Side-chain variants of a minibinder against an HxlR-type protein

The target is the HTH hxlR-type domain-containing protein from Bacillales.

Target sequence: MNRNANEQKPTNESPCQTYRLAIEFIGKRWTGIIIYQLLEGPKRYHELLHTIDGISDRLLSERLKDLELEGLLRKRVIEEAPKKVEYELTPPGYEFIEVIKAIMNWAEKKEEYLKGGK

Starting binder sequence: MSPAARFIERRGRELLEYYFPDDLTGELFLAMMDEYAENGAPGLTEEQFMDAVDRVAEELLAEVAAQ

Computed backbone of the complex, before any changes:
């Protein structure tokens, strides 16, 4: 169960419920931006913290935990003694690129309508 | 100085034995969120406890940078 969801019915999900759950999850602040950054490849915690302007350690840690629990990214140990870790998208996480493309296209078209009056 | 701050510092120093310093903050915050959820912190709200985590993490990183 999603920690932000209060849904408790063990039924087959309709397409509307699937959309609602997805939009509620990806609509949390920072979630989409973290995924966007990881589309470039695996990143260290510190890299994410410094690249994403305005995110706190508390929120970054919480969002990374949420994304891992949802199966959209994983933490990988890339070196031992001492440990060095990276975060990377899973295959389901990489599918988010299509959502990003749709958002960018919509935003561009919206801007064209608002400027040009078309 | 406070019992919570000493506990957090001890755990942060343990993490520094196993992790590179630039991974410390993420690992410490994750560990302390789990600690609070499981055991709480006597006399502190969650916000107060996590503020202490933030402060201790900053102090530990500053100490490492000075070495």
């Amino acid at each position: 169960m999603n920690r932000n969801a209060n849904e408790q019915k063990p039924t087959n999900e309709s397409p509307c419920q699937t959309y609602r759950l997805a939009i509620e999850f990806i609509g949390k602040r920072w979630t989409g931006i973290i995924i966007y950054q990881l589309l470039e490849g695996p990143k260290r915690y510190h890299e994410l913290l410094h690249t994403i302007d305005g995110i706190s350690d508390r929120l970054l840690s919480e969002r990374l935990k949420d994304l891992e629990l949802e199966g959209l990214l994983r933490k990988r140990v890339i070196e031992e003694a001492p440990k060095k870790v990276e975060y990377e998208l899973t295959p389901p996480g990489y599918e988010f690129i299509e959502v990003i493309k749709a958002i960018m296209n919509w935003a561009e078209k919206k801007e064209e309508y608002l400027k040009g009056g078309k | 100085m406070s019992p919570a701050a000493r506990f957090i510092e001890r755990r942060g120093r343990e993490l520094l034995e196993y992790y590179f310093p630039d991974d410390l903050t993420g690992e410490l915050f994750l560990a302390m969120m789990d600690e609070y959820a499981e055991n709480g912190a006597p006399g502190l709200t969650e916000e107060q406890f996590m503020d202490a985590v933030d402060r201790v993490a900053e102090e530990l990183l500053a100490e490492v940078a000075a070495q």

All structures and outcomes described here are model predictions, and none is an experimental measurement.

1. The starting design is the first baseline, the best design so far against which a mutant is compared. Gly26Trp replaces a glycine in the binder's second helix that only grazes target Tyr45 and Ser61. The mutant comes out behind in the prediction and is set aside. It cannot be placed reliably on the target, possibly because the indole ring needs more room than this site offers.

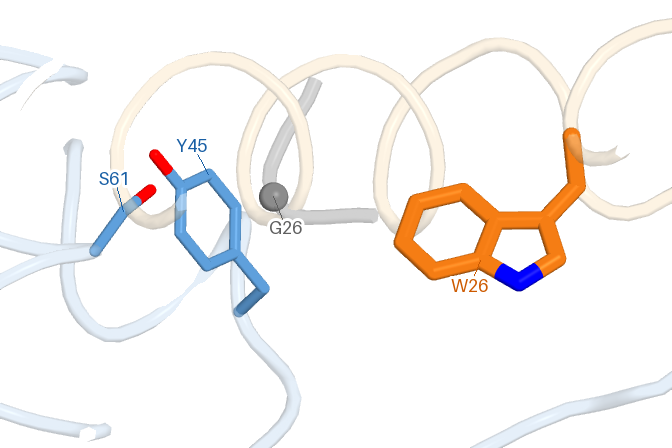
Gly26Trp laid onto the baseline pose near target Tyr45 and Ser61, with the old residue in gray, the new side chain in orange and target residues in blue. Only one of the repeated predictions is pictured each time, with dashes for its possible hydrogen bonds; only those that persist from model to model count as bonds in the text.

2. Tyr18Glu alters a first-helix residue whose backbone hydrogen-bonds to the backbone of target Lys83. The mutation is predicted to strengthen binding and enters the baseline. Glu18 keeps the hydrogen bond, and also rests against Lys83 and forms a salt bridge with it. The gain probably comes from adding a complementary charge to an existing backbone contact.

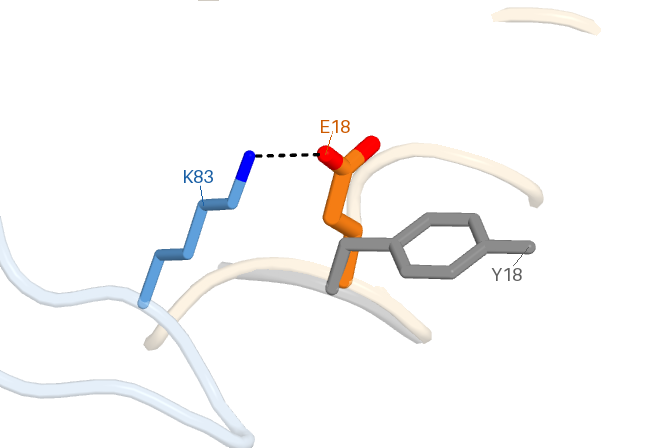
Tyr18Glu beside target Lys83.

3. Glu18Asp + Gly26Ile shortens the acid paired with target Lys83 and puts a branched side chain where glycine brushes target Tyr45 and Ser61. In the prediction this mutant falls far behind, and neither mutation is kept. No dependable pose emerges. Aspartate may reach the lysine less well, or isoleucine may crowd the interface, but the two effects cannot be separated.

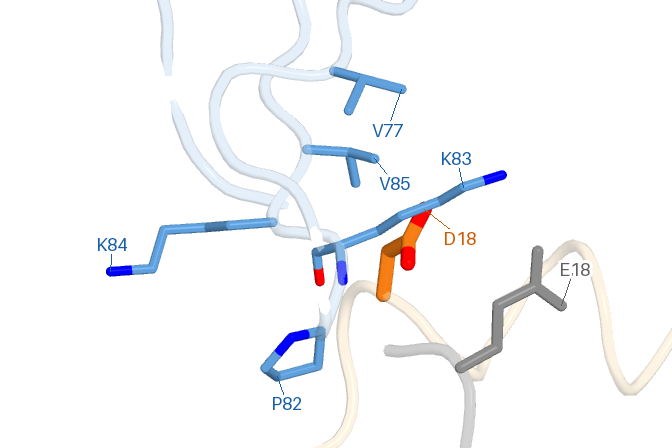
Glu18Asp laid onto the baseline pose, with target Val77, Pro82, Lys83, Lys84 and Val85.

4. Asp22Asn neutralizes a second-helix residue that lies against target His46. Binding is predicted to weaken, so aspartate stays. Asn22 touches the same histidine, and the contacts therefore do not explain the loss. A negative charge may simply suit a surface that also carries target Arg44.

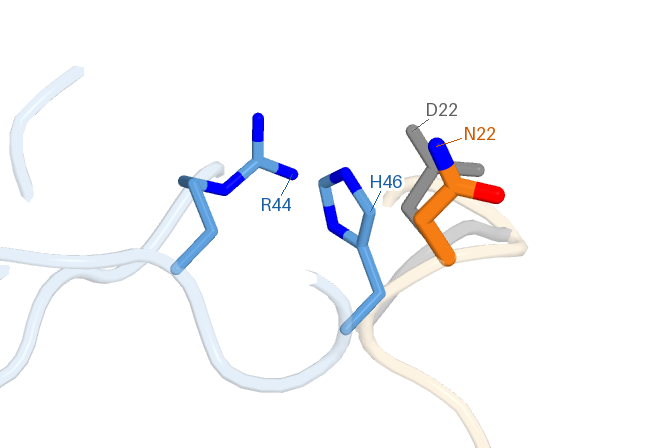
Asp22Asn with target Arg44 and His46.

5. Phe20Asp + Glu47Asp changes two parts of the binder. Phe20, in a loop, sits against target Pro82, Lys83 and Lys84 and shares a backbone hydrogen bond with Lys83, while Glu47, in the third helix, scarcely reaches target Arg58. The pair comes out ahead in the prediction, and both mutations are carried forward. Asp20 retains the backbone bond and the Lys84 contact and gains a salt bridge to target Arg44, while Asp47 forms one with Arg58. Either new charge pair could account for the improvement.

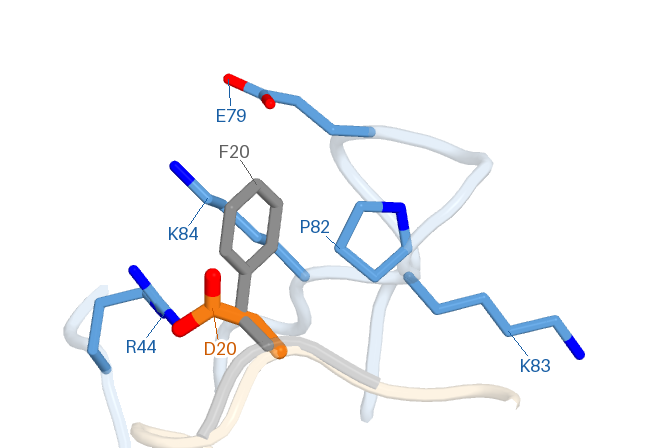
Phe20Asp among target Arg44, Glu79, Pro82, Lys83 and Lys84.

6. Arg11Lys exchanges one basic residue for another at a first-helix position with no persistent target contact. The prediction is essentially unchanged, and the baseline keeps arginine. Lys11 does not engage the target either, as might be expected of a conservative change away from the interface.

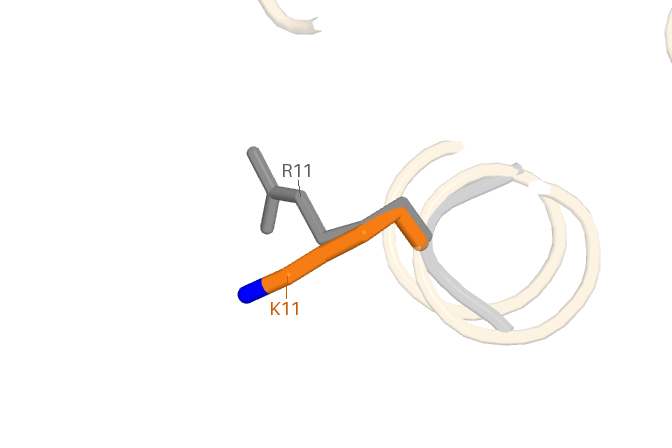
Arg11Lys, with no target residue near enough to be drawn.

7. Gly26Asn places a small amide at the second-helix position where glycine lightly touches target Tyr45 and Ser61. The mutant comes out far ahead in the prediction and becomes the baseline. Asn26 lies against Tyr45 and hydrogen-bonds to target Ser61 and Tyr87. Nearby, binder Asp23 loses its packing against target Val85, and binder Thr25 its contact with Tyr45. An amide can both donate and accept hydrogen bonds, and its match to the two hydroxyl groups appears to outweigh those losses.

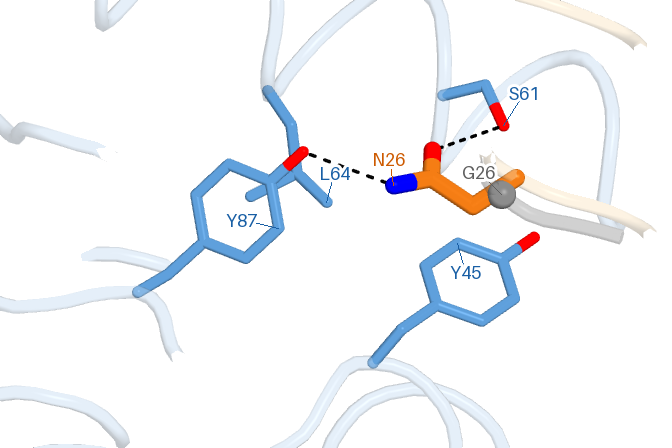
Gly26Asn with target Tyr45, Ser61, Leu64 and Tyr87.

8. Leu30Ala trims a second-helix side chain that leans on target Lys65. This is predicted to weaken binding, and leucine is retained. Ala30 makes only a marginal contact with the lysine. A methyl group probably covers too little of the surface here, including the hydrocarbon part of the lysine side chain.

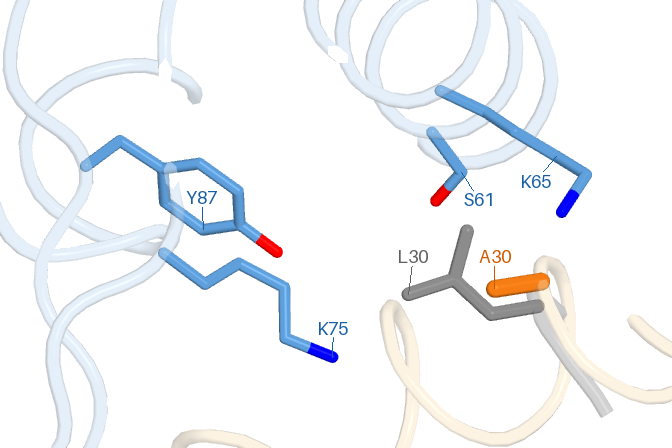
Leu30Ala with target Ser61, Lys65, Lys75 and Tyr87.

9. Leu30Ile replaces the same leucine, resting on target Lys65, with its isomer. Mutant and baseline come out about level in the prediction, so the baseline stands. Ile30 makes glancing contacts with target Ser61, Lys65, Lys75 and Tyr87. Taken with the alanine result, this suggests that hydrophobic bulk matters more here than exact shape.

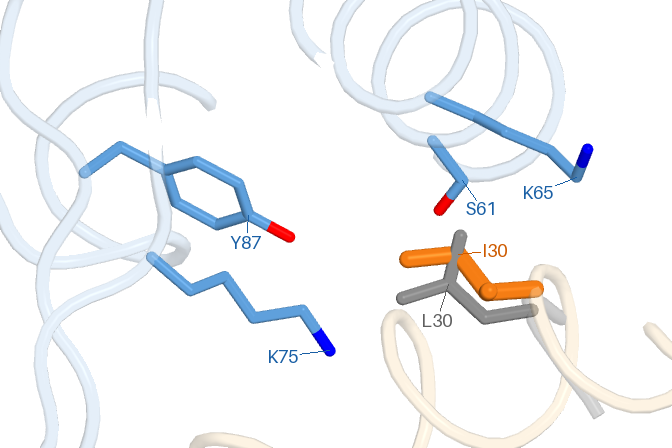
Leu30Ile with target Ser61, Lys65, Lys75 and Tyr87.

10. Met50Trp enlarges a third-helix residue that lies against target Arg58. Predicted binding stays about the same, and the mutation is not adopted. Trp50 also rests on Arg58, and binder Glu46 gains a salt bridge to that arginine. The position seems to have room for a large ring, although the contacts do not explain why the extra salt bridge brings no clear benefit.

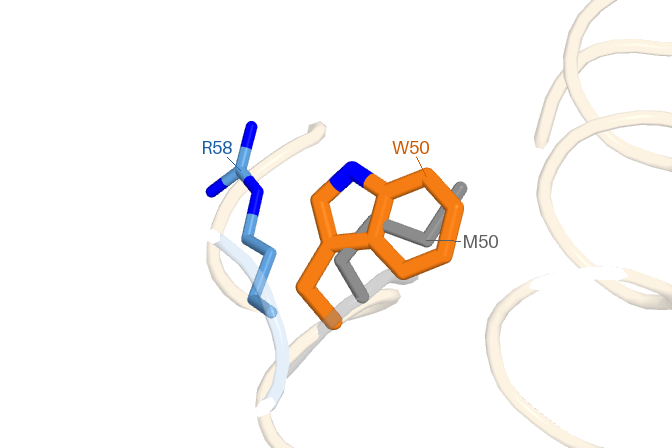
Met50Trp beside target Arg58.

11. Asp23Leu removes a second-helix carboxylate that forms a salt bridge with target Arg44 and a hydrogen bond to the backbone of target Val85. The mutation is predicted to weaken binding greatly and is dropped. Leu23 contacts target Lys84 and Val85 but makes neither polar interaction, and binder Tyr19 loses its contact with Val85. Nonpolar packing appears to be a poor substitute for the carboxylate.

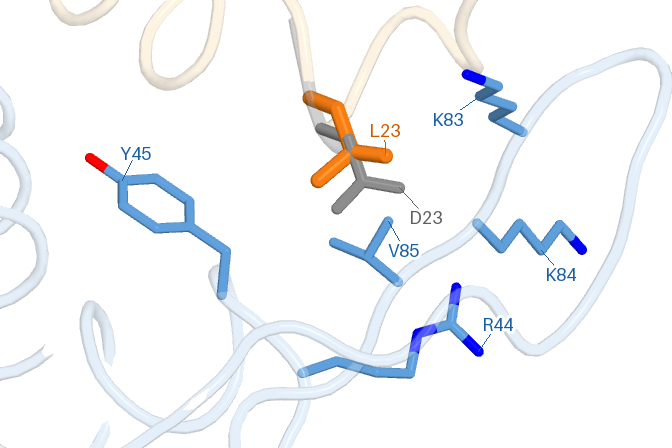
Asp23Leu among target Arg44, Tyr45, Lys83, Lys84 and Val85.

12. Met33Trp introduces an indole where a second-helix methionine fits against target Ser61 and Glu62. The prediction puts this mutant far behind, leaving the baseline as it is. No reliable bound arrangement is found, so new contacts cannot be assigned. The rigid ring plausibly fails to fit a space that accommodates flexible methionine.

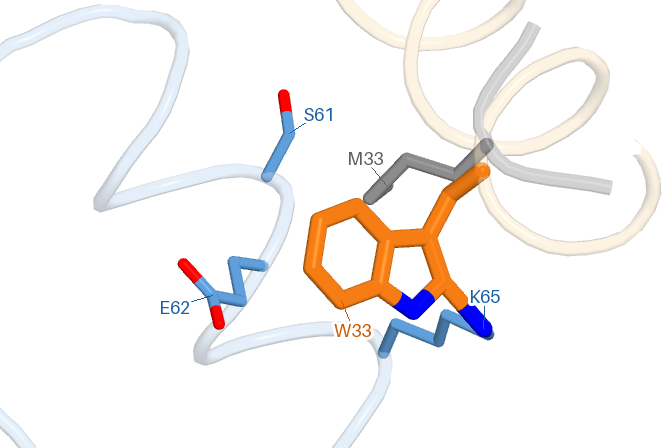
Met33Trp with target Ser61, Glu62 and Lys65.

13. Glu18Asp + Asn26Met shortens the salt-bridge partner of target Lys83 and removes the amide that touches target Tyr45 and bonds to target Ser61 and Tyr87. Together the mutations are predicted to weaken binding sharply, and both are discarded. The resulting pose is uncertain. Methionine cannot reproduce the amide's hydrogen bonds, which is a likely cost, but Asp18 may also contribute.

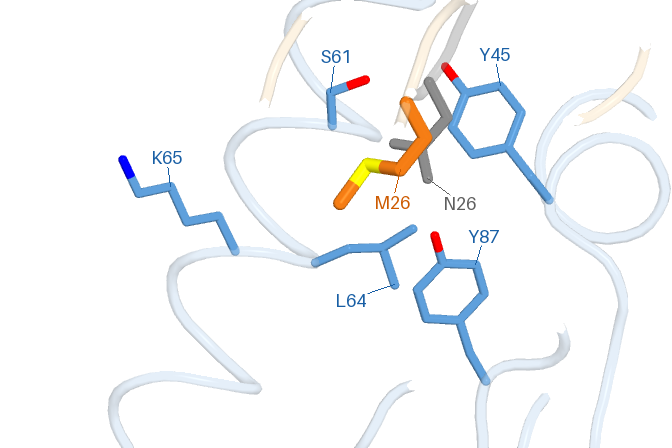
Asn26Met with target Tyr45, Ser61, Leu64, Lys65 and Tyr87.

14. Asp23Asn keeps the approximate shape, but not the charge, of the residue that pairs with target Arg44 and bonds to the backbone of target Val85. It comes out far behind in the prediction, and aspartate remains. Asn23 preserves the hydrogen bond and sits against Val85, yet the salt bridge is gone. Because leucine and asparagine share this loss, the charge is probably what matters most at position 23.

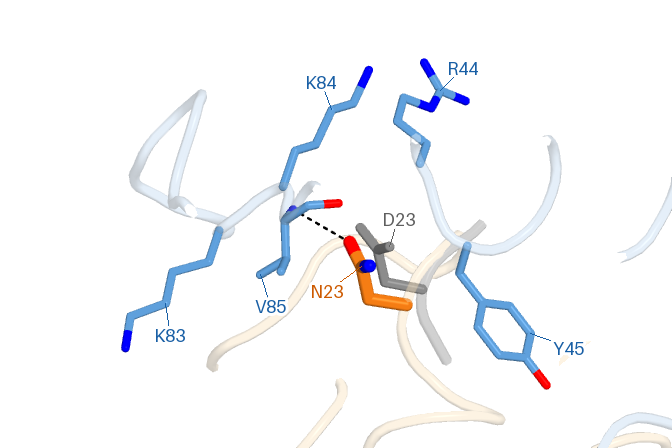
Asp23Asn among target Arg44, Tyr45, Lys83, Lys84 and Val85.

15. Ala41Ser adds a hydroxyl to a binder loop residue that has no lasting contact with the target. The prediction shows no appreciable difference, and alanine is kept. Ser41 likewise finds no partner on the target, which probably explains the neutral result.

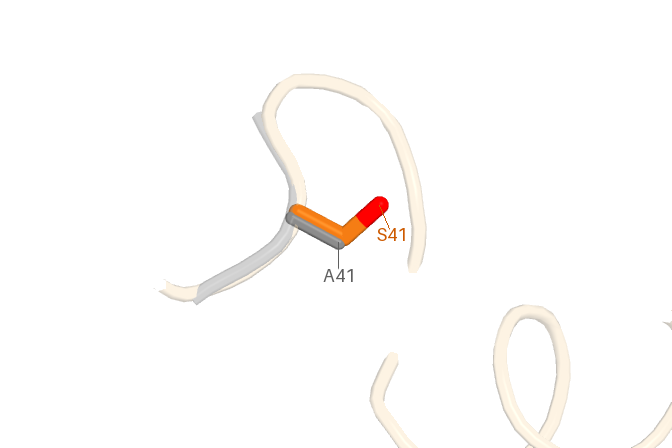
Ala41Ser, with no target residue close enough to appear.

16. Thr25Tyr + Asp34Glu changes two second-helix residues: a threonine touching target Asp57 and an aspartate paired with target Lys65. The mutant is roughly even with the baseline in the prediction and is not carried forward. Tyr25 contacts target Asp57 and Arg58, whereas Glu34 has no stable partner. Binder Asp22, Asp23 and Phe29 gain packing against target His46, Val85 and Glu62, respectively. Meanwhile Phe29 leaves Asp57, and binder Met33 leaves target Ser61 and Glu62. These gains and losses may cancel.

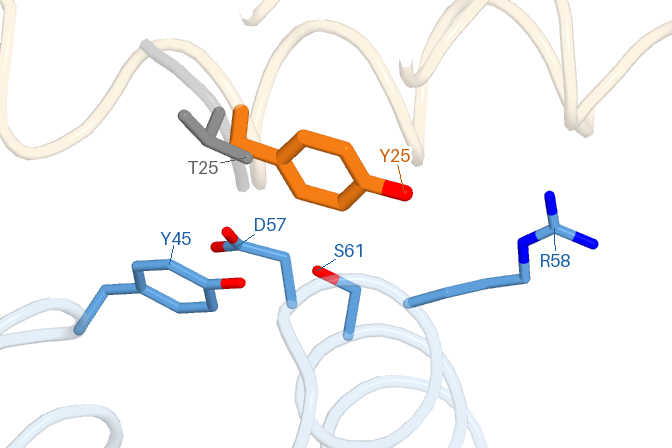
Thr25Tyr with target Tyr45, Asp57, Arg58 and Ser61.

17. Asp20Tyr + Asn26Met replaces the loop aspartate, which pairs with target Arg44 and contacts target Lys83 and Lys84, and the asparagine held among target Tyr45, Ser61 and Tyr87. A large weakening of binding is predicted, and the baseline is unchanged. Tyr20 keeps the backbone bond to Lys83, hydrogen-bonds to target Glu79 and lies along target Pro82, Lys83 and Lys84. Met26 nestles against target Tyr45, Ser61, Leu64 and Tyr87, while binder Asp23 and Thr25 regain their packing on target Val85 and Tyr45. The added packing apparently cannot repay the lost salt bridge and amide hydrogen bonds, though neither mutation's share is isolated.

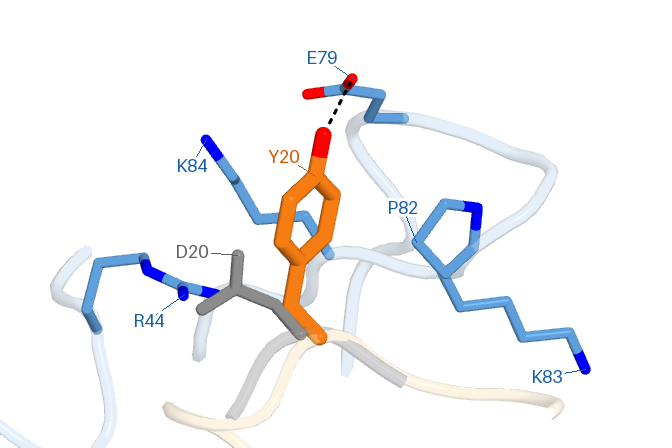
Asp20Tyr among target Arg44, Glu79, Pro82, Lys83 and Lys84.

The best design overall is mutant 7, which carries Tyr18Glu + Phe20Asp + Gly26Asn + Glu47Asp. It comes out far ahead of the starting design in the prediction, and its interface is modelled with confidence.

Final binder sequence: MSPAARFIERRGRELLEEYDPDDLTNELFLAMMDEYAENGAPGLTEDQFMDAVDRVAEELLAEVAAQ

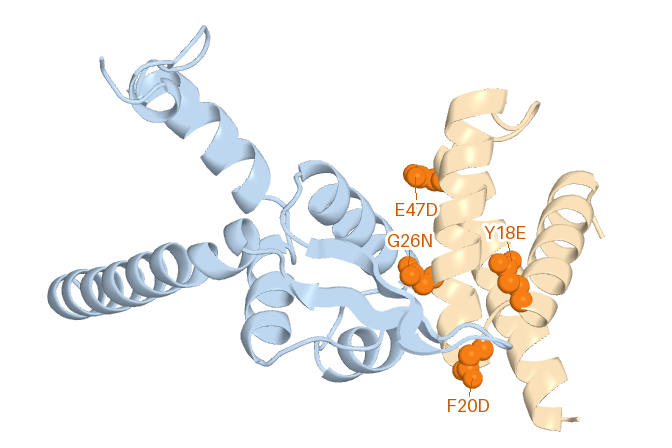
The whole final complex, with the target in pale blue, the binder in pale orange and the side chains that differ from the start as orange spheres.

Against this target, the predictions favor acidic side chains placed opposite its basic residues. The clearest case is binder Asp23, which engages target Arg44 and the Val85 backbone. Binder Glu18 is favored opposite target Lys83, and aspartate is preferred to asparagine at position 22. Binder Asp20 and Asp47, facing target Arg44 and Arg58, are supported as a pair. Binder Glu27 and Asp34 form further salt bridges with target Lys75 and Lys65, but neither is tested alone.

Along the binder's second helix, the predictions strongly favor asparagine at position 26, where a compact amide can bond to target Ser61 and Tyr87. They also favor a medium-sized hydrophobic residue, leucine or isoleucine, at position 30, and methionine over tryptophan at position 33. Elsewhere, binder position 50 accepts methionine or tryptophan against target Arg58, and positions 11 and 41 tolerate conservative changes. The changes to avoid are removing the charge at 22 or 23, shrinking 30 to alanine and placing tryptophan at 26 or 33. Isoleucine and methionine at 26 also look unfavorable, although they appear only in double mutants.